Scientist: The target is the copper chaperone PCu(A)C from Alcaligenaceae: MKKFTLVAALALGASLAFSAQAHNHGHHMAQQDAPDMSKAKVSDTISVSGCWIRAIPAPAPSGGYFVVHNKGDKEVKLQAAASSAYKMVMLHQTTQKDGMSKMSETHDIAIAAGGELEFKPGGYHAMLELGEKAPAVGDKVDLDLLFDNGEKASVQCEVKPANTRIN

The starting design is a 64-residue minibinder: QFSFSFEFDYKGLSIREQLYQLSWILSQFLSKILEQDDEDSEKKVEVVEEEYEKTLKKIIEIFQ

The two are predicted to dock like this:
Amino acid sequence: MKKFTLVAALALGASLAFSAQAHNHGHHMAQQDAPDMSKAKVSDTISVSGCWIRAIPAPAPSGGYFVVHNKGDKEVKLQAAASSAYKMVMLHQTTQKDGMSKMSETHDIAIAAGGELEFKPGGYHAMLELGEKAPAVGDKVDLDLLFDNGEKASVQCEVKPANTRIN
Amino acid sequence: QFSFSFEFDYKGLSIREQLYQLSWILSQFLSKILEQDDEDSEKKVEVVEEEYEKTLKKIIEIFQ
Repeated sequence: MKKFTLVAALALGASLAFSAQAHNHGHHMAQQDAPDMSKAKVSDTISVSGCWIRAIPAPAPSGGYFVVHNKGDKEVKLQAAASSAYKMVMLHQTTQKDGMSKMSETHDIAIAAGGELEFKPGGYHAMLELGEKAPAVGDKVDLDLLFDNGEKASVQCEVKPANTRIN
Repeated sequence: QFSFSFEFDYKGLSIREQLYQLSWILSQFLSKILEQDDEDSEKKVEVVEEEYEKTLKKIIEIFQ
């Protein structure tokens, strides 16, 4: 009999800690207002590909995965994401601490000049919080990414079943 | 002979945080099972999805 136990990431007091750090801005406590993309310039050098969304049954958020490409000559940092199909998009990473996997909210995700960064299960990922209506499997929904240089990149993402076999 | 359970320390987490953890854990295990793609993958997926539903009900019913 094969047995495995998934150990949820414990929020160690130090990393979630402290209300002293969070009191100033609220944004650090896993709350993010939808970023205003209306003034961001569409990037000529940053693009996003391979976007898909794992539709997790409501009311839990869905997972989003994609690849960010930076063909520019300077490092950029991904700051925020948004989709008109969801109430909120939060960026997260998976880390290992004391032999356990742990999810934590992150921002300012660096993508090297000429490089790329993959959002994939077990690594960086988007969490897409549902609004009043969940997108249906088979829907194509927008995702906009905002970068620290004032630019944005957009992609269409396919919503796929939670148990989608990729390959 | 495959068994699975969601085990995470939900004390001190809001319902929203618990739902984020649940979604993340489900996604990791589904991805891992489906990448391995062995003879038991479909059965493993069914077990994981069943445990997700049970865990989701517990989170909602507790009103944490």

How does it sit?

Colleague: These structures and outcomes are computed predictions, plausible but unconfirmed by measurement. The binder's first helix lays Tyr20 and Trp24 across the target's strands, while Leu19 and the second helix gather around the target loop from Ile56 to Pro61. Binder Arg16 and Asp37 form salt bridges with target Glu129 and Arg165, respectively.

Scientist: What does Gln28Glu do in the binder's first helix?

Colleague: It ranks better and becomes the working design. Glutamine only grazes target Thr94 and Gly122, whereas glutamate rests against Pro121 and hydrogen-bonds to the Gly122 backbone. A carboxylate is a strong acceptor for a backbone NH, which may explain the gain.

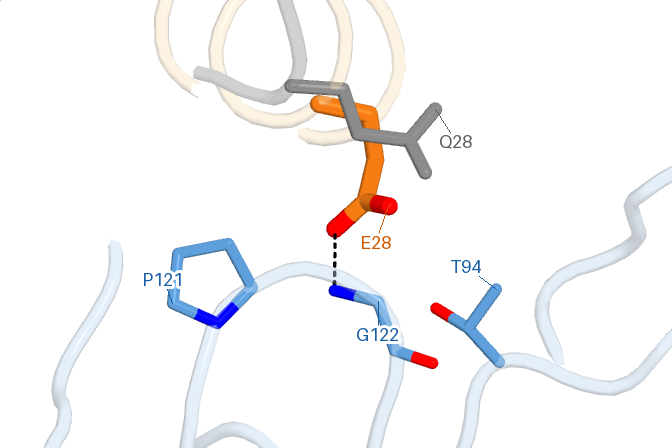
Gln28Glu with target Thr94, Pro121 and Gly122, the old side chain gray, the new orange and the target blue. The close-ups each come from a single predicted structure, whose polar contacts are dashed; the description keeps to bonds found in a majority of the models.

Scientist: And Ser5Val with Leu19Ile?

Colleague: Computed binding goes down sharply. In the binder's opening loop, position 5 trades a faint contact with target Leu6 for one with Ala9. Ile19 still meets target Pro59 and Ala60, but the binder moves and its Tyr52 loses target Ile56 and Pro57. Isoleucine's branching near the backbone may fit poorly, though neither swap is isolated.

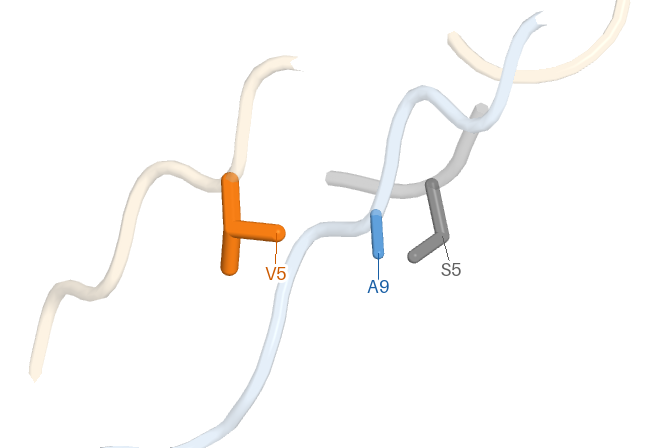
Ser5Val beside target Ala9, with the old binder overlaid on the new pose.

Scientist: What about Phe2Met with Leu26Arg?

Colleague: That mutant ranks far worse and cannot be placed reliably. Binder Phe2 has no lasting contact, but Leu26 lies against target Ile56. Putting a charge at that nonpolar contact is the likelier problem.

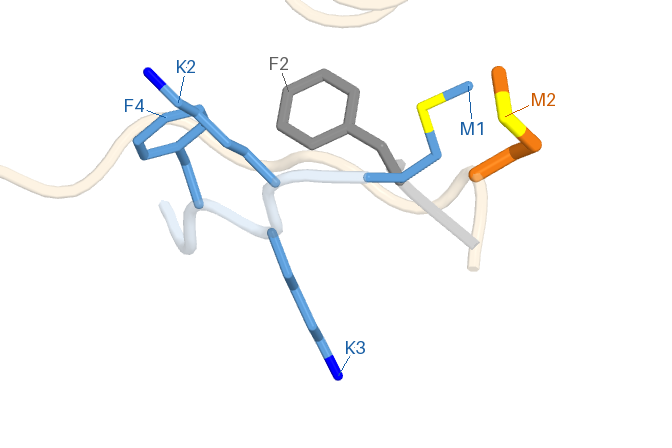
Phe2Met with target Met1 through Phe4.

Scientist: How does Ser31Thr fare in the first helix?

Colleague: It ranks about the same, so serine stays. Threonine retains the hydroxyl, the hydrogen bond to target Arg54 and the contact with Pro121. The pose changes and it also reaches target Ile166, without evident benefit.

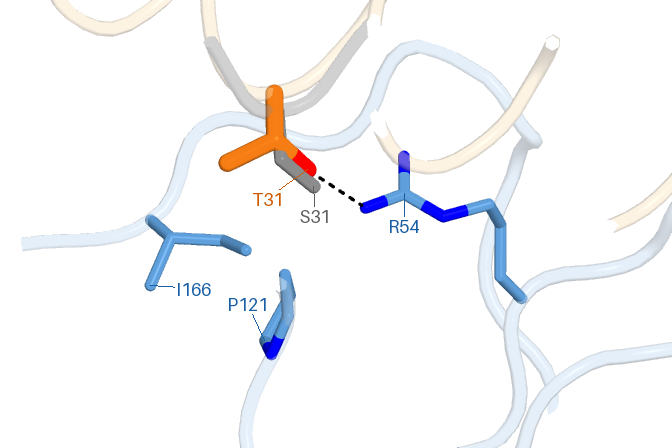
Ser31Thr with target Arg54, Pro121 and Ile166.

Scientist: And Gln1Arg with Leu56His?

Colleague: The pair ranks far worse. Arg1 brushes target Ala11 and Leu12, where glutamine has no regular partner. His56, in the second helix, keeps leucine's contact with target Pro59, but the binder shifts. A polar ring may suit proline less well, although either swap could be responsible.

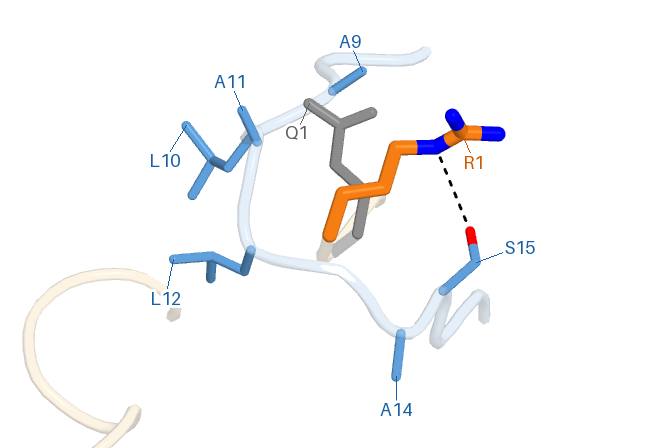
Gln1Arg overlaid near target Ala9 through Leu12.

Scientist: What happens with Gln1Glu and Leu19Ile?

Colleague: Computed binding goes down steeply. Glu1 skims target Lys3 and Phe4, and Ile19 stays against Pro59 and Ala60. As the pose moves, binder Tyr20 loses target Met29, and binder Tyr52 loses target Ile56 and its hydrogen bond to Pro57. Both mutants containing Ile19 disturb Tyr52, which implicates that swap without proving it.

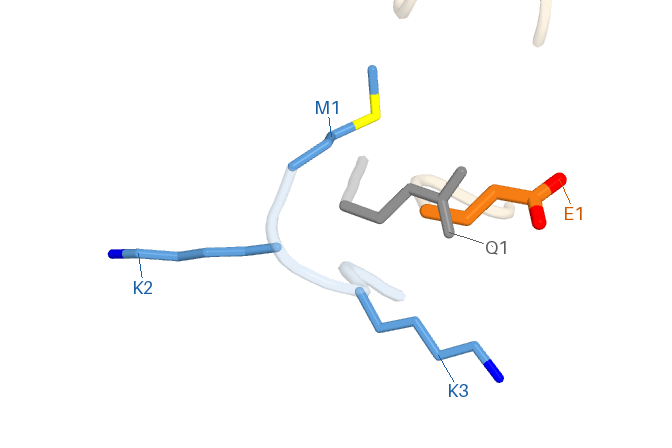
Gln1Glu with target Met1, Lys2 and Lys3.

Scientist: And Glu7Val in the opening loop?

Colleague: The ranking holds level, and the swap is left behind. Glutamate has no persistent contact in the working design, and valine only grazes target Ala20.

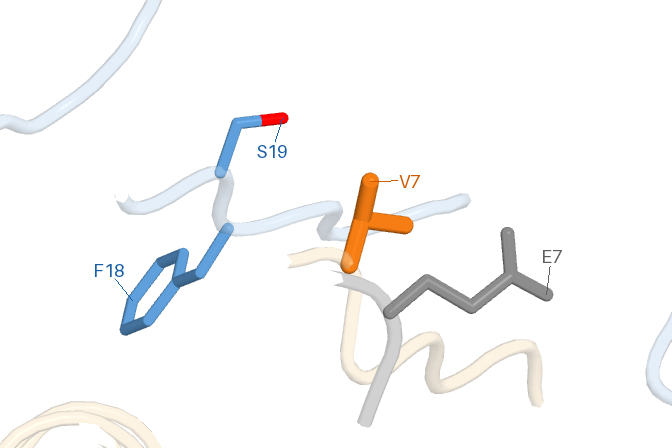
Glu7Val overlaid near target Phe18 and Ser19.

Scientist: What about Gln1Ala with Ser23Glu?

Colleague: It ranks far worse, with no dependable placement on the target. Unlike Gln1, binder Ser23 sits within the interface, touching target Ile56 and Pro61 and hydrogen-bonding to the Pro61 backbone. Glutamate is larger, charged and unable to donate that bond, so it is the probable cause.

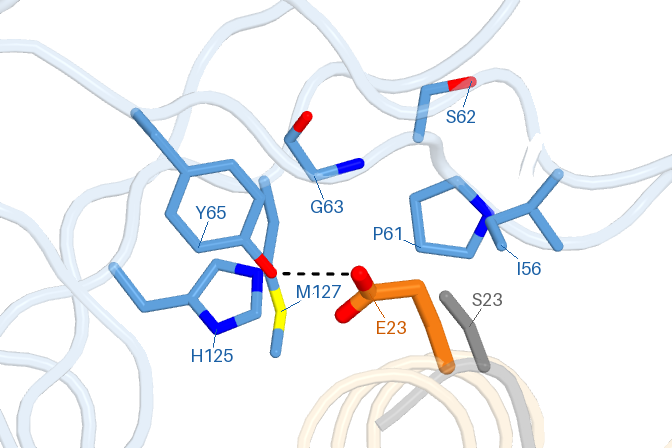
Ser23Glu among target Ile56, Pro61, Tyr65, His125 and Met127.

Scientist: How do Ser27Asp and Leu34Phe fare, both in the first helix?

Colleague: Computed binding goes down. Ser27 leans on target Arg54, while Asp27 makes a salt bridge to it, hydrogen-bonds to Tyr65 and meets Pro121. Phe34 still touches target Asn163 and Arg165 but loses a backbone hydrogen bond to the latter. Binder Glu49 gains a bond to target Asn163, but binder Leu30 loses target Ala162, and binder Ser31 loses target Arg54 and Pro121. The losses may outweigh the gains.

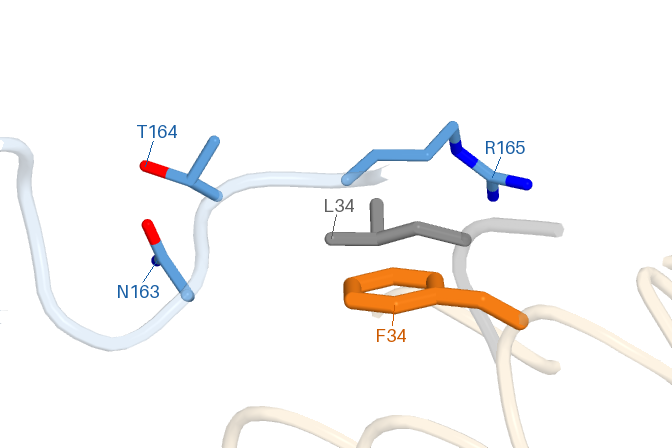
Leu34Phe with target Asn163, Thr164 and Arg165.

Scientist: And Gln1Gly with Glu7Val?

Colleague: Computed binding is essentially unchanged, so neither is kept. Position 1 stays unengaged, Val7 brushes target Ala8, and binder Phe29 settles against that alanine too, apparently adding little.

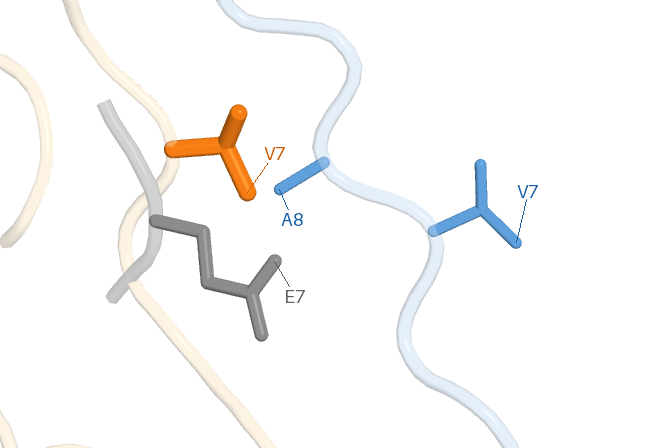
Glu7Val with target Val7 and Ala8.

Scientist: What do Gln1Val and Gln21Leu do?

Colleague: Together they rank worse. The binder's first three residues gain backbone hydrogen bonds along target Ala8 to Leu12. In the first helix, Leu21 keeps glutamine's light touch on target Met103 and grazes Ala20 and Ala22. These added contacts don't explain the decline.

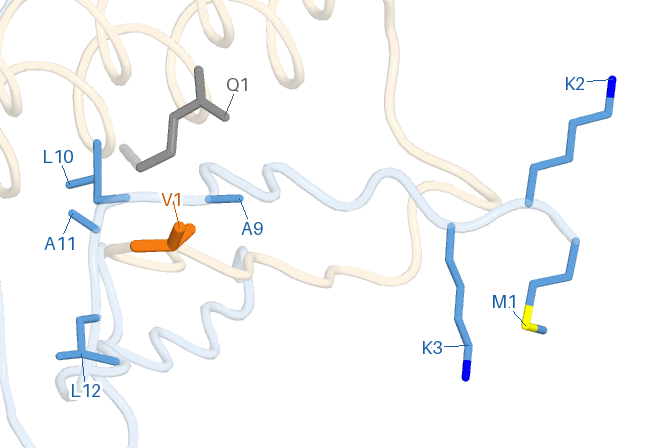
Gln1Val with target residues including Ala9 through Leu12.

Scientist: And Phe4Ile?

Colleague: It ranks about level and is not adopted. The pose moves, but neither side chain at this loop position holds on to the target.

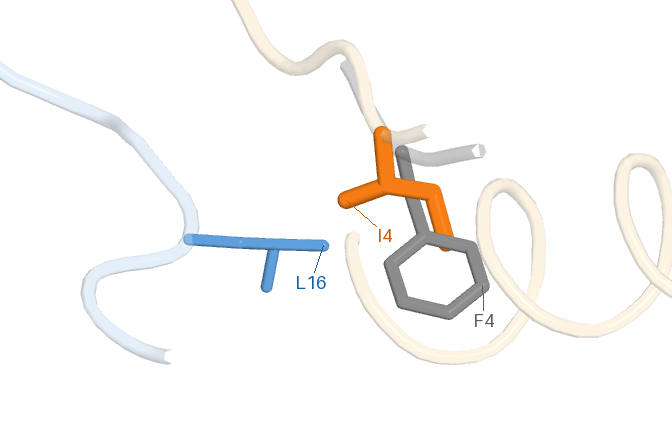
Phe4Ile overlaid near target Leu16.

Scientist: What about Leu56Ile?

Colleague: Computed binding hardly changes, and leucine stays. Isoleucine touches target Pro59 more lightly, suggesting that this position tolerates a looser fit from a similar nonpolar side chain.

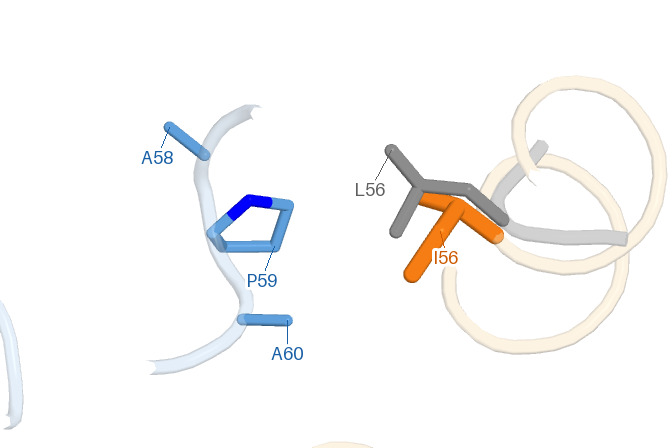
Leu56Ile with target Ala58, Pro59 and Ala60.

Scientist: How does Ser27Asp fare alone?

Colleague: It ranks worse. Serine's simple contact with target Arg54 becomes a salt bridge, with an added hydrogen bond to target Tyr65, and the binder shifts. Stripping water from the carboxylate may cost more than those bonds return. The swap is unfavorable even without Leu34Phe.

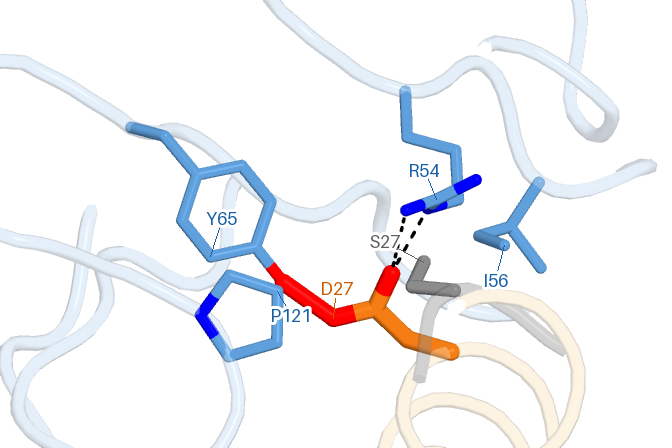
Ser27Asp with target Arg54, Ile56, Tyr65 and Pro121.

Scientist: And Phe8Leu with Asp40Glu?

Colleague: The mutant ranks much the same and is set aside. Neither original residue has a regular partner. Leu8, in the opening loop, skims target Phe4, while Glu40, in the second helix, stays free. The altered pose lets binder Gln36 and Ser41 hydrogen-bond to target Arg165, with no net gain.

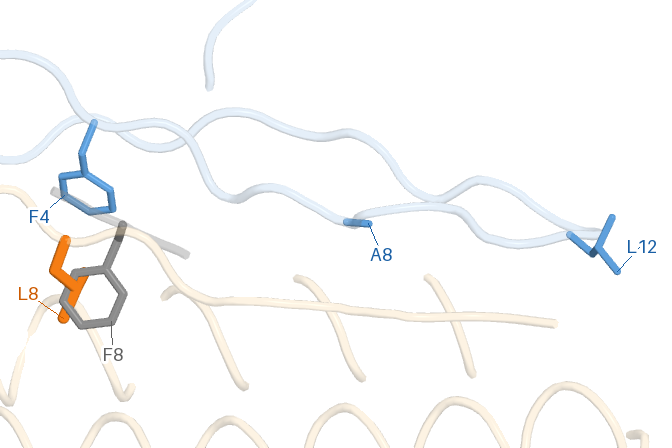
Phe8Leu with target Phe4, Ala8 and Leu12.

Scientist: What does Val47Ile do in the second helix?

Colleague: Computed binding holds steady, so valine remains. Neither residue engages the target, and the extra carbon appears to make little difference.

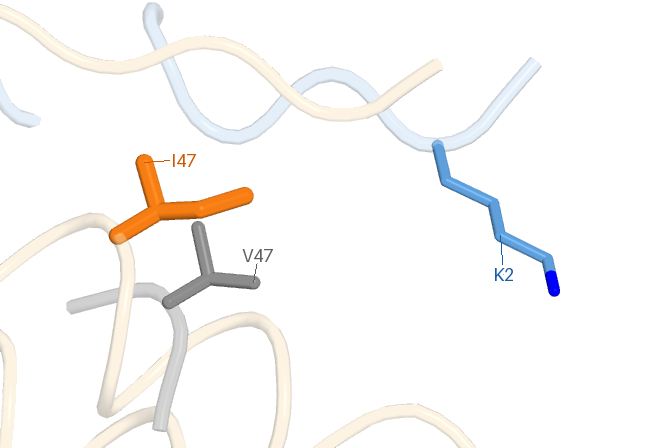
Val47Ile with target Lys2.

Scientist: What about Glu7Asp with Glu28Asp?

Colleague: That pair ranks worse. Asp7 picks up a faint contact with target Thr5. Asp28 loses glutamate's hydrogen bond to target Gly122 and only brushes it and Pro121. The pose changes, and binder Ser27 leaves target Arg54. Aspartate keeps the charge but probably lacks the reach, though the swaps are not separated.

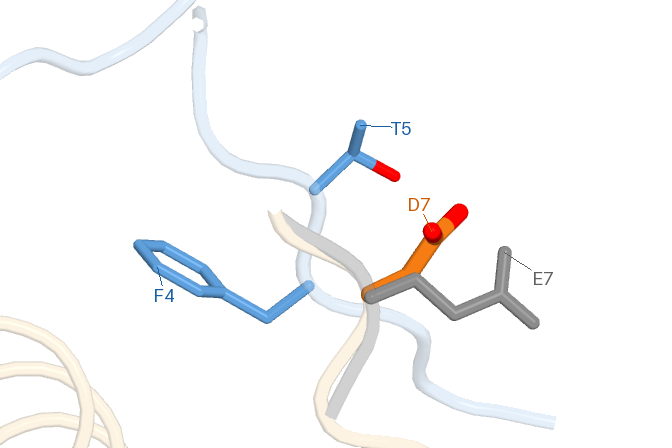
Glu7Asp overlaid near target Phe4 and Thr5.

Scientist: And Ile15Leu with Ile25Gln?

Colleague: Computed binding goes up, and both join Glu28 in the working design. The binder shifts, but neither first-helix position has a lasting target contact just before or after the swaps, so contacts don't explain the gain. Leucine and glutamine both favor helices more than isoleucine does, which might help, but neither can be credited alone.

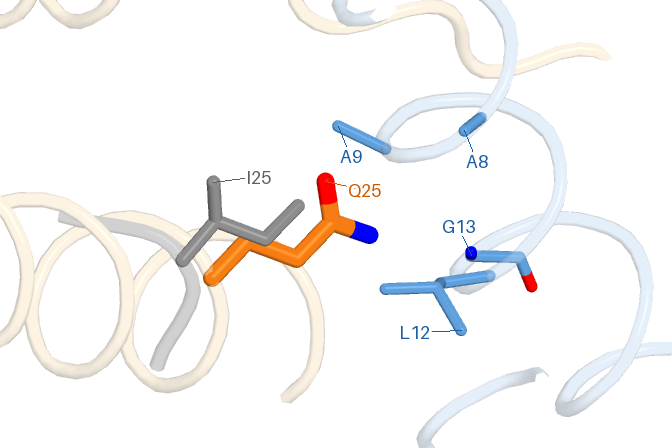
Ile25Gln with target Ala8, Ala9, Leu12 and Gly13.

Scientist: How does Ser5Thr fare?

Colleague: It ranks about even with the new working design and is not kept. The pose moves, but neither small polar residue maintains a target contact from this loop.

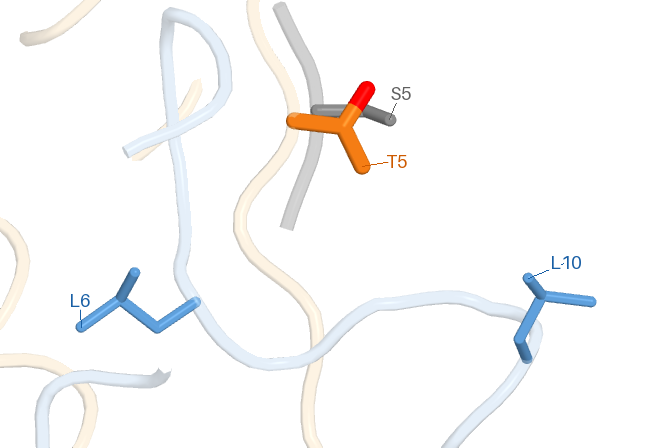
Ser5Thr with target Leu6 and Leu10.

Scientist: Which design comes out best overall?

Colleague: The one carrying Ile15Leu, Ile25Gln and Gln28Glu ranks far better than the start, with a confidently predicted interface: QFSFSFEFDYKGLSLREQLYQLSWQLSEFLSKILEQDDEDSEKKVEVVEEEYEKTLKKIIEIFQ

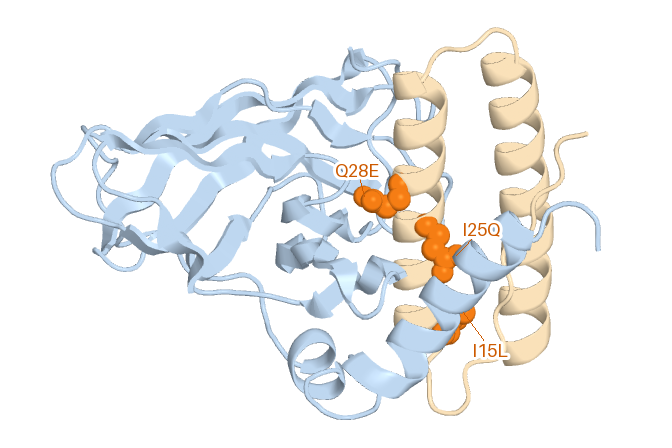
The final complex, with the target pale blue, the binder pale orange and the changed side chains as orange spheres.

Scientist: So what does this target want from a binder?

Colleague: The predictions favor a helix with aromatic side chains over the target's strands. Binder Tyr20 covers target Met90, His92 and Met127, and binder Trp24 meets target Thr94, Met103 and His125. Binder Arg16 and Asp37 supply flanking salt bridges. None of these four is swapped, so their importance is inferred from contacts.

The target's proline-rich loop appears to want nonpolar company from binder Leu19, Leu26, Leu56 and Ile60, with Ser23 and Tyr52 hydrogen-bonding to its backbone. Near target Arg54, the predictions favor small, neutral hydroxyl residues: serine at binder position 27, and serine or threonine at 31. Position 28 does best with glutamate, long enough to reach the backbone of target Gly122.

They disfavor aspartate at 27 despite its salt bridge. Less certainly, because the evidence comes from paired swaps, they argue against charges at 23 and 26, isoleucine at 19, histidine at 56 and aspartate at 28. Swaps in the binder's opening loop bring no predicted gain, whereas Leu15 and Gln25 are favored as a pair without steadily touching the target.